# A nanobody against CheX, edit by edit

The target is the chemotaxis protein CheX from Pirellulaceae. The site is largely helical, with adjoining loops, and combines methionines and leucines with acidic side chains. The binder is a nanobody of 119 residues.

Target sequence: MQVEYINPFIRSTLVTFDTMLGCTIKRDKLCMADQVSDKYEISGVIGLSGRAQGSVVVSLSREVAIQGAAAMLMMEPSEFDGLNEDVIDAVGEIANMVAGSAKAELEELNLSISLPNVVLGHPPDIRFPSQVKPIAVTFACPWGPMALKVGFTPVHAMI

Starting binder: QVKLEESGGGLVQAGRSLRLSCAASEHIFNIVTEGWFRQAPGKERESVAVILGDGDRKSYADSVKGRFTISRDNAKKTLYLQMNSLKPEDTAVYYCAARFSSPGSSSSWGQGTQVTVSS

Predicted complex (target, then binder):
Amino acid sequence: MQVEYINPFIRSTLVTFDTMLGCTIKRDKLCMADQVSDKYEISGVIGLSGRAQGSVVVSLSREVAIQGAAAMLMMEPSEFDGLNEDVIDAVGEIANMVAGSAKAELEELNLSISLPNVVLGHPPDIRFPSQVKPIAVTFACPWGPMALKVGFTPVHAMI
Amino acid sequence: QVKLEESGGGLVQAGRSLRLSCAASEHIFNIVTEGWFRQAPGKERESVAVILGDGDRKSYADSVKGRFTISRDNAKKTLYLQMNSLKPEDTAVYYCAARFSSPGSSSSWGQGTQVTVSS
Repeated sequence: MQVEYINPFIRSTLVTFDTMLGCTIKRDKLCMADQVSDKYEISGVIGLSGRAQGSVVVSLSREVAIQGAAAMLMMEPSEFDGLNEDVIDAVGEIANMVAGSAKAELEELNLSISLPNVVLGHPPDIRFPSQVKPIAVTFACPWGPMALKVGFTPVHAMI
Repeated sequence: QVKLEESGGGLVQAGRSLRLSCAASEHIFNIVTEGWFRQAPGKERESVAVILGDGDRKSYADSVKGRFTISRDNAKKTLYLQMNSLKPEDTAVYYCAARFSSPGSSSSWGQGTQVTVSS
């Protein structure tokens, strides 16, 4: 995946946190796909298909997930008992919005996004096509650690 | 700015039902969340029931599960709270509220409607 293709997902993540959660975040570090990290406790996974295929993974620390759910649902963080079903649903919506908004900037790829798959614990080890190296981005978030991992490649249709 | 207006509150005897309505005065926004909240005398405001707008996913406070039902009529742009088997501890001012997707995020709250449940 060319590095420029992650920019719509970075912008989408910034916009999603601002407009849905009222949270200003900033891009921090761009890196290659990282090892499993114990900083992240919940991830939203979206599949991409169309003229390209691959995946988007939004990985959140426990505090980011709970604070994000509280903001989204208009509740206090103390109303959540850990990563309960409401938090899981909120993380799924965050991932859905990140992928959906980025899809709108990539019209030439005619992308479809999957329903979000929410994974508790360490971020899933997602395999990408062998010629594509996933790109990871961390963000400075007032609520704690969070990251975005994206990998996809154009699909050449053969008749 | 969207104005939200509650109706349907009042005085009722325990065991009876009420239905609250919430009407938006103007525009349809990109709704992130909409729901009902309540504040009893001397207590902090609490969530009663919410809809996460995209998935039609609903969350209820434990104290109202099985008795209250939140619903939305998209054609009428109206949010409802059906309150069955009312108890004196349900006595509160009930507010409808919505959170919208916008720069810096935004929310709107109604002025509230009193629900009083007598023994």

Every structure and binding change here comes from computation on predicted interfaces, not from measurement. Numbering runs sequentially along each chain, without an antibody scheme. Edits are always to the binder, and each step modifies the current lead, initially the starting design.

At the outset, the binder's CDR3 loop lies along target D18 to L21, CDR2 faces target D86 and E93, and CDR1 meets target M20, M72 and L73. Framework residues cover target M74 and M75.

## Step 1: D54→Y/R99→A

Introducing D54→Y/R99→A is predicted to lower binding sharply. In CDR3, R99 hydrogen-bonds to the backbone of target M20, L21 and A71 and packs against A71, M72 and M74. Alanine has neither the reach nor the donor groups, and in a different pose it meets target M97. The CDR2 tyrosine only grazes target E93. Losing arginine is the likelier cause, though the edits are not separated.

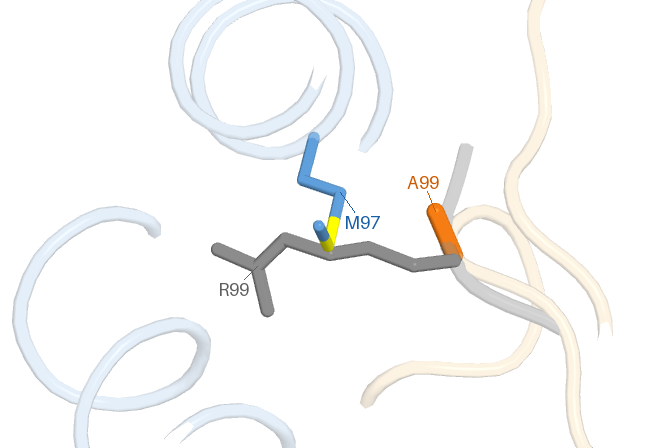
R99→A near target M97, with the old binder overlaid on the new pose (old side chain gray, new orange, target residues blue). Only one of the repeated predictions is pictured each time, with dashes for its possible hydrogen bonds; some don't hold up in repeat predictions, and the text doesn't count them.

## Step 2: T33→I/S105→R

Against the current lead, T33→I/S105→R likely loses heavily on predicted binding. T33 in CDR1 hydrogen-bonds to the backbone of target M72, and isoleucine lacks its hydroxyl. Arginine adds bulk where CDR3's S105 skims target D18 to G22. No reliable pose emerges, so either edit could be responsible.

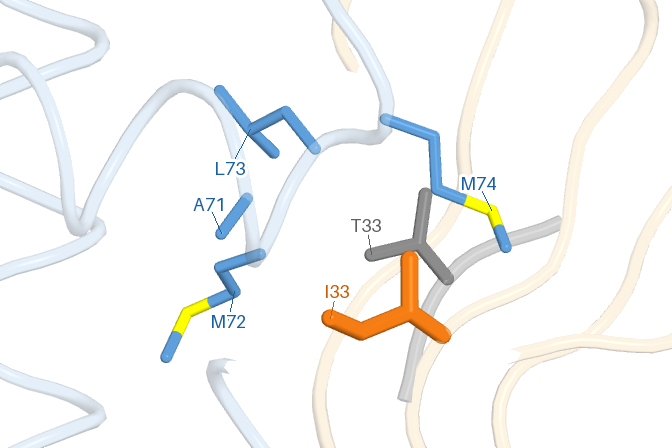
T33→I with target A71, M72, L73 and M74.

## Step 3: V50→I/L52→K/S105→Q

If edited by V50→I/L52→K/S105→Q, the binder is expected to bind much less strongly. In CDR2, I50 packs on target L73 and M75, while K52 trades leucine's packing on target M72 and E93 for salt bridges to D86 and D89. Q105 finds no lasting partner. The pose shifts, and hydrogen bonds to target T19 and D86 disappear. The new charge pairs apparently cannot compensate.

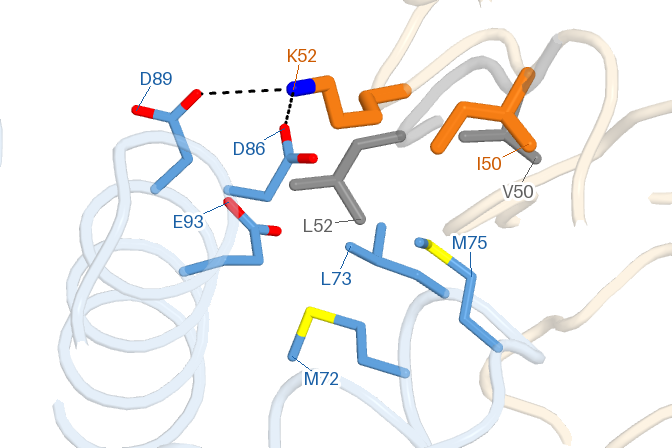
L52→K and V50→I with target M72, L73, M75, D86, D89 and E93.

## Step 4: S59→T/P103→G/S105→T

Introducing S59→T/P103→G/S105→T greatly weakens predicted binding and leaves the pose uncertain. S59 in CDR2 normally hydrogen-bonds to target D86, while P103 and S105 lightly touch the stretch around target T19. Glycine may loosen CDR3, and the branched threonines may fit poorly, but these effects cannot be separated.

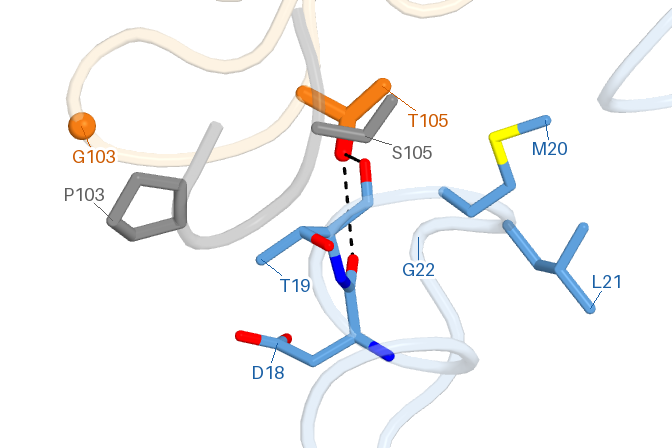
S105→T and P103→G beside target D18 to G22.

## Step 5: R99→H/S107→P

Against the current lead, R99→H/S107→P is a large predicted loss. Histidine keeps the hydrogen bond to target A71 but not those to M20 and L21, probably because it is shorter. P107 in CDR3 packs on target M74, yet binder S101 and S102 lose their bonds to target T19.

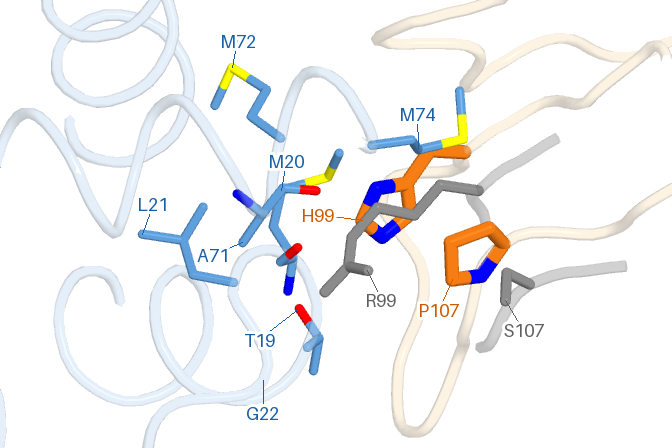
R99→H and S107→P with target T19 to G22, A71, M72 and M74.

## Step 6: S101→D/G104→S

With S101→D/G104→S, the binder is expected to bind less strongly. Both CDR3 positions keep their hydrogen bonds, 101 to target T19 and 104 to target D18, so the contacts do not explain the loss. Placing a charge near the target's methionines may be costly, as may giving up glycine.

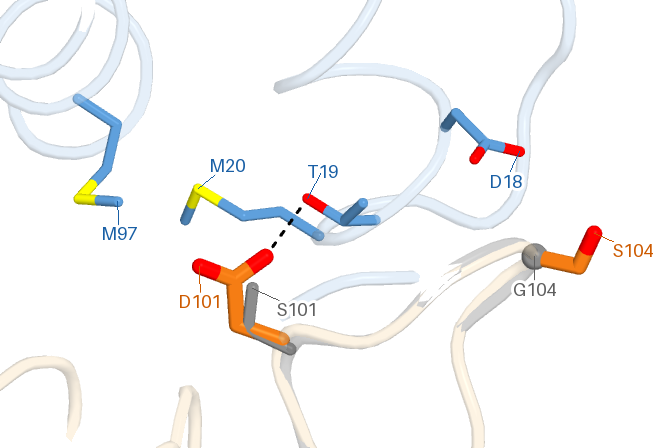
S101→D and G104→S with target D18, T19, M20 and M97.

## Step 7: D54→H/G104→R

Introducing D54→H/G104→R lowers predicted binding substantially. R104 replaces glycine's backbone bond with a salt bridge to target D18 and hydrogen bonds to G22 and T24, while H54 only brushes target M97. Binder S101 and S102 again release target T19, suggesting that the new contacts come at the expense of the loop's fit.

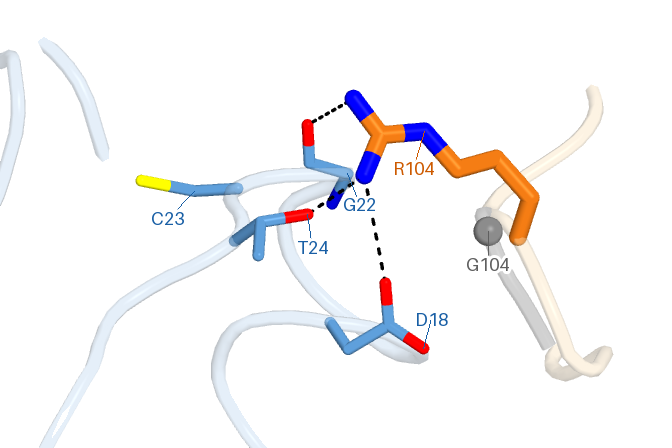
G104→R with target D18, G22, C23 and T24.

## Step 8: G104→A

Against the current lead, G104→A likely loses by a wide margin in predicted binding. A single added methyl costs the backbone bond to target D18, the bond from binder S101 to target T19, and R99's packing on target M72. Glycine probably permits a loop shape that other residues hold less readily, although serine does retain the D18 bond in step 6.

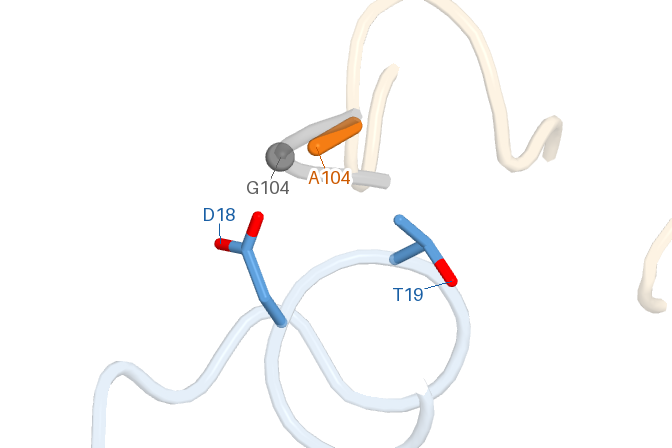
G104→A beside target D18 and T19.

## Step 9: R99→S

If edited by R99→S, the binder is predicted to bind far less strongly, and it has no dependable pose. This step isolates the arginine. Together with the alanine and histidine variants, it suggests that bridging the target's M20 and A71 regions takes a long side chain tipped with hydrogen-bond donors.

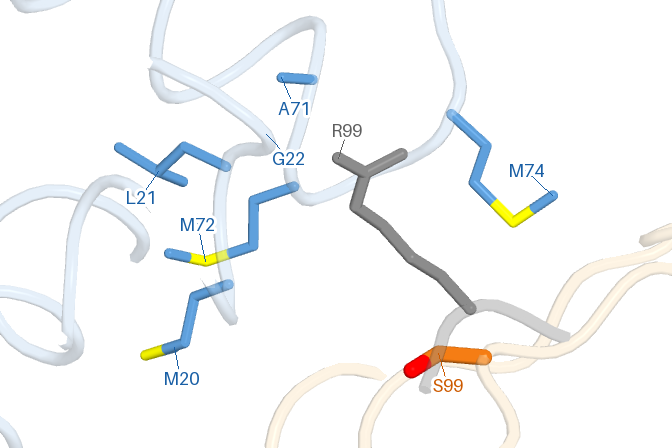
R99→S, overlaid on the earlier design's pose, with target M20, L21, G22, A71, M72 and M74.

## Step 10: T33→P/R57→Q

Introducing T33→P/R57→Q sharply reduces predicted binding. Proline removes the hydroxyl at 33, and glutamine removes the charge that pairs CDR2's R57 with target E93. With the pose unresolved, neither loss can be singled out.

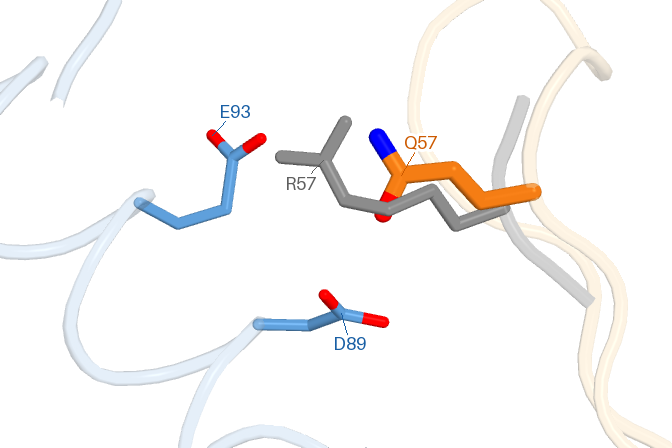
R57→Q, overlaid on the earlier design's pose, with target D89 and E93.

## Step 11: S107→D

Against the current lead, S107→D likely wins on predicted binding. Serine scarcely reaches target M74, whereas aspartate packs against it. A carboxylate is no natural partner for methionine, so the benefit may come from added surface or a steadier CDR3. This design becomes the current lead.

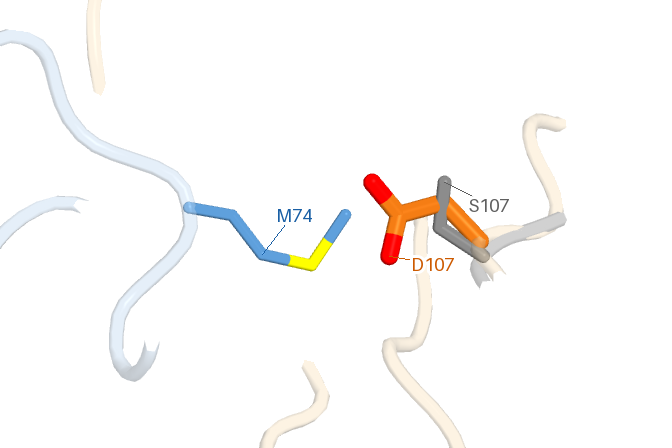
S107→D beside target M74.

## Step 12: S59→R/S102→D/G104→L

With S59→R/S102→D/G104→L, the binder is expected to bind much more weakly. R59 forms a salt bridge to target D86 and packs on M75, but D102 and L104 lose the backbone bonds to target T19 and D18. The pose shifts, taking binder L52 off target M72 and D89. Once more, a new salt bridge accompanies a dislodged CDR3.

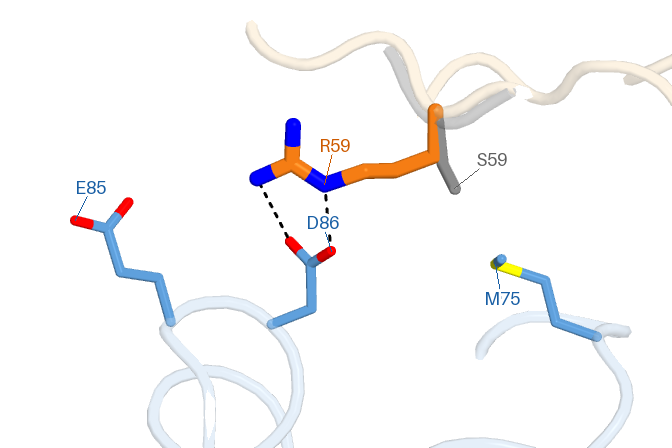
S59→R with target M75, E85 and D86, the old binder overlaid on the new pose.

## Step 13: S105→N

Introducing S105→N causes a large drop in predicted binding. In the current lead, S105 makes a backbone-to-backbone hydrogen bond with target D18. Asparagine loses it, and binder R99 loses its hold on target M20 and its packing on A71 and M72. The position appears to need a small residue, consistent with the earlier arginine, glutamine and threonine variants.

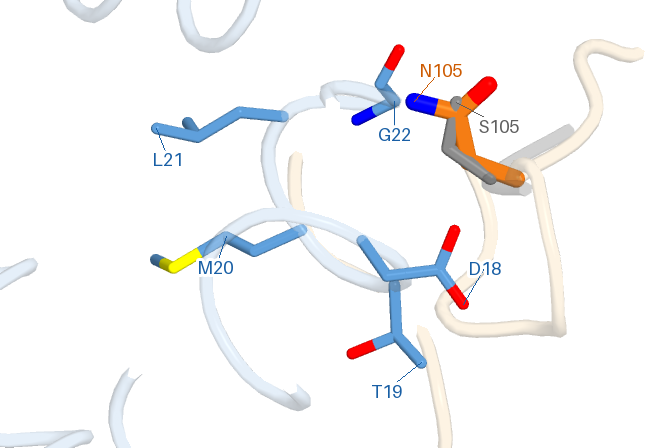
S105→N beside target D18 to G22.

## Step 14: A98→W

Against the current lead, A98→W likely loses on predicted binding. At this CDR3 position, both residues make only glancing contact with target M74. The large ring gains no packing there, and the contacts offer no reason for the decline.

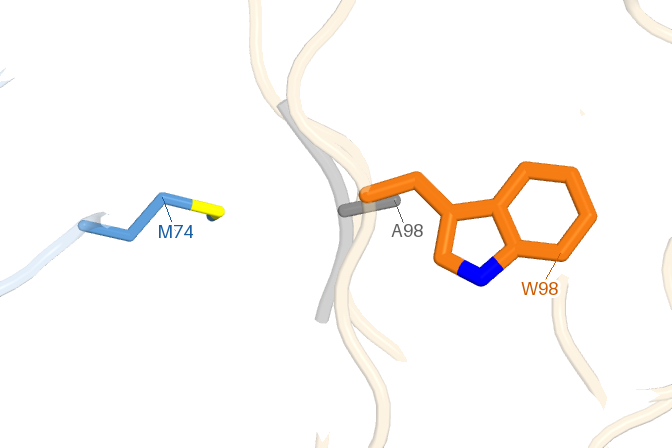
A98→W near target M74.

## Step 15: T33→S/S101→F

If edited by T33→S/S101→F, the binder is predicted to bind more strongly. Serine keeps the hydrogen bond to target M72 while giving up packing on L73, which binder V50 now covers. F101 exchanges a hydrogen bond for packing on target T19, M20 and M97, and binder W109 leaves target M74. An aromatic ring plausibly suits the methionines, though neither edit is tested alone. Both carry forward into the current lead.

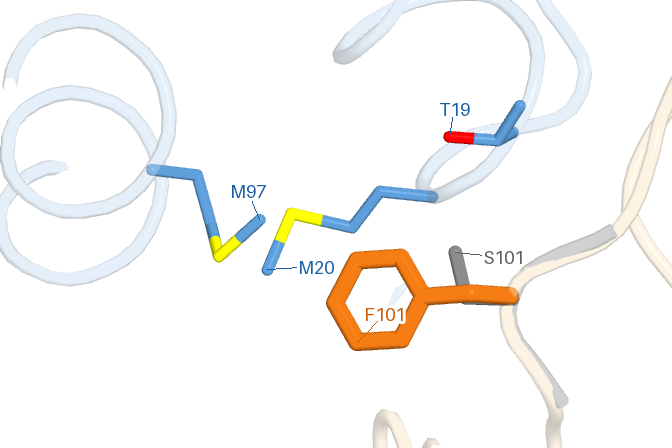
S101→F with target T19, M20 and M97.

## Step 16: V50→A

Introducing V50→A leaves predicted binding about the same. Alanine retains only a faint contact with target L73, suggesting that valine's packing contributes little. The current lead keeps V50.

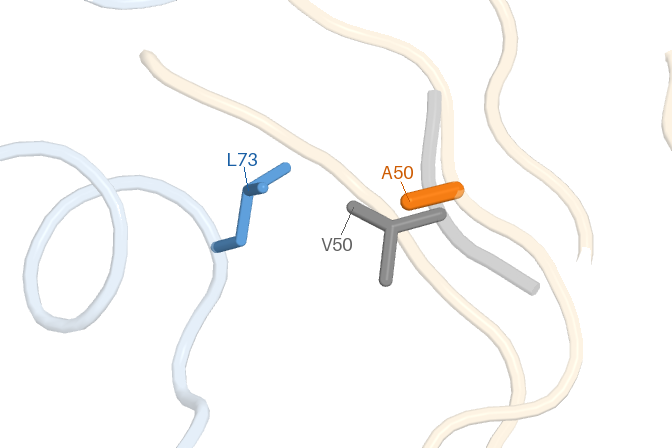
V50→A beside target L73.

## Step 17: V32→P/L52→P

Against the current lead, V32→P/L52→P is a heavy predicted loss, with no trustworthy pose. V32 in CDR1 packs on target M20 and M72, and L52 spans target M72, L73, D89 and E93. Proline could disrupt either contact or distort the backbone of its loop.

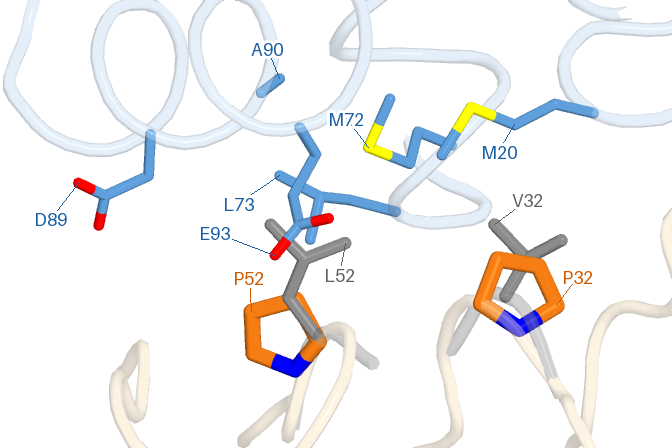
L52→P and V32→P, overlaid on the earlier design's pose, with target M20, M72, L73, D89, A90 and E93.

## Step 18: G53→I/D54→A/G55→L

With G53→I/D54→A/G55→L, the binder is expected to bind more strongly. This part of CDR2 previously makes no stable contact. Now the backbones of A54 and L55 hydrogen-bond to target E93, L55 packs on E93, N96 and P116, and I53 sits at the margin. Removing an acid near E93 may also help, but the tyrosine and histidine variants at 54 lose in other combinations, so the credit stays with the group. All three edits are kept.

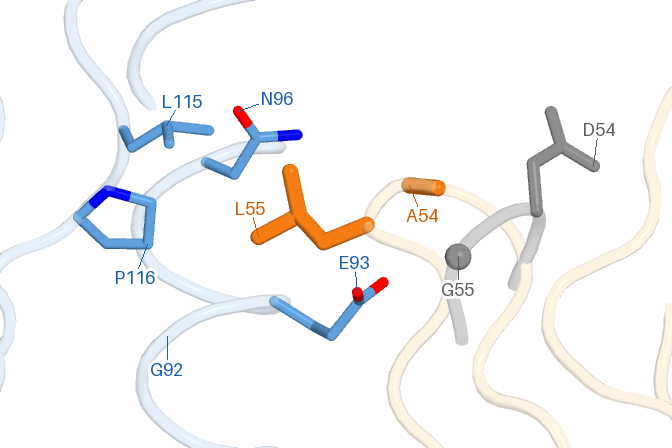
G55→L and D54→A with target G92, E93, N96, L115 and P116.

## The resulting design

The best design combines T33→S/G53→I/D54→A/G55→L/S101→F/S107→D. Its modelled interface is confident, and its predicted binding is far better than that of the start.

Final binder: QVKLEESGGGLVQAGRSLRLSCAASEHIFNIVSEGWFRQAPGKERESVAVILIALDRKSYADSVKGRFTISRDNAKKTLYLQMNSLKPEDTAVYYCAARFFSPGSSDSWGQGTQVTVSS

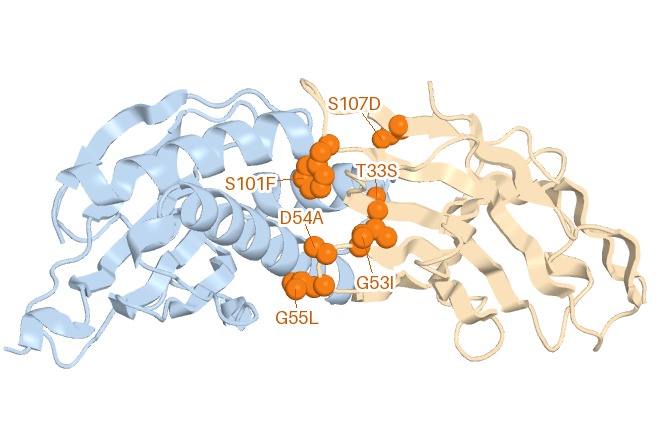
The final complex, with the target pale blue, the binder pale orange and the changed side chains as orange spheres.

## What this target wants from a binder

The predictions favor arginine at binder position 99, bonding to the backbone of target M20, L21 and A71. They also favor keeping glycine at 104 and serine at 105, which appear to help CDR3, including S102, lie against target D18 and T19.

Around that core, the favored design has a small hydroxyl side chain at 33 for the backbone of target M72, an aromatic at 101 against target M20 and M97, and aspartate at 107 beside target M74. Binder V32 and L52 supply hydrophobic packing on target M72, and L55 extends the interface to target N96 and P116. The target's acids are met by hydrogen bonds, from S59 to D86 and from the CDR2 backbone to E93. Position 50 tolerates valine or alanine.

The predictions argue against shortening R99, enlarging 104 or 105, and placing tryptophan at 98. Prolines at 32, 33 and 52 appear only in losing combinations. So do the added salt bridges at 52, 59 and 104, each in a design that loses CDR3's hydrogen bonds to target T19.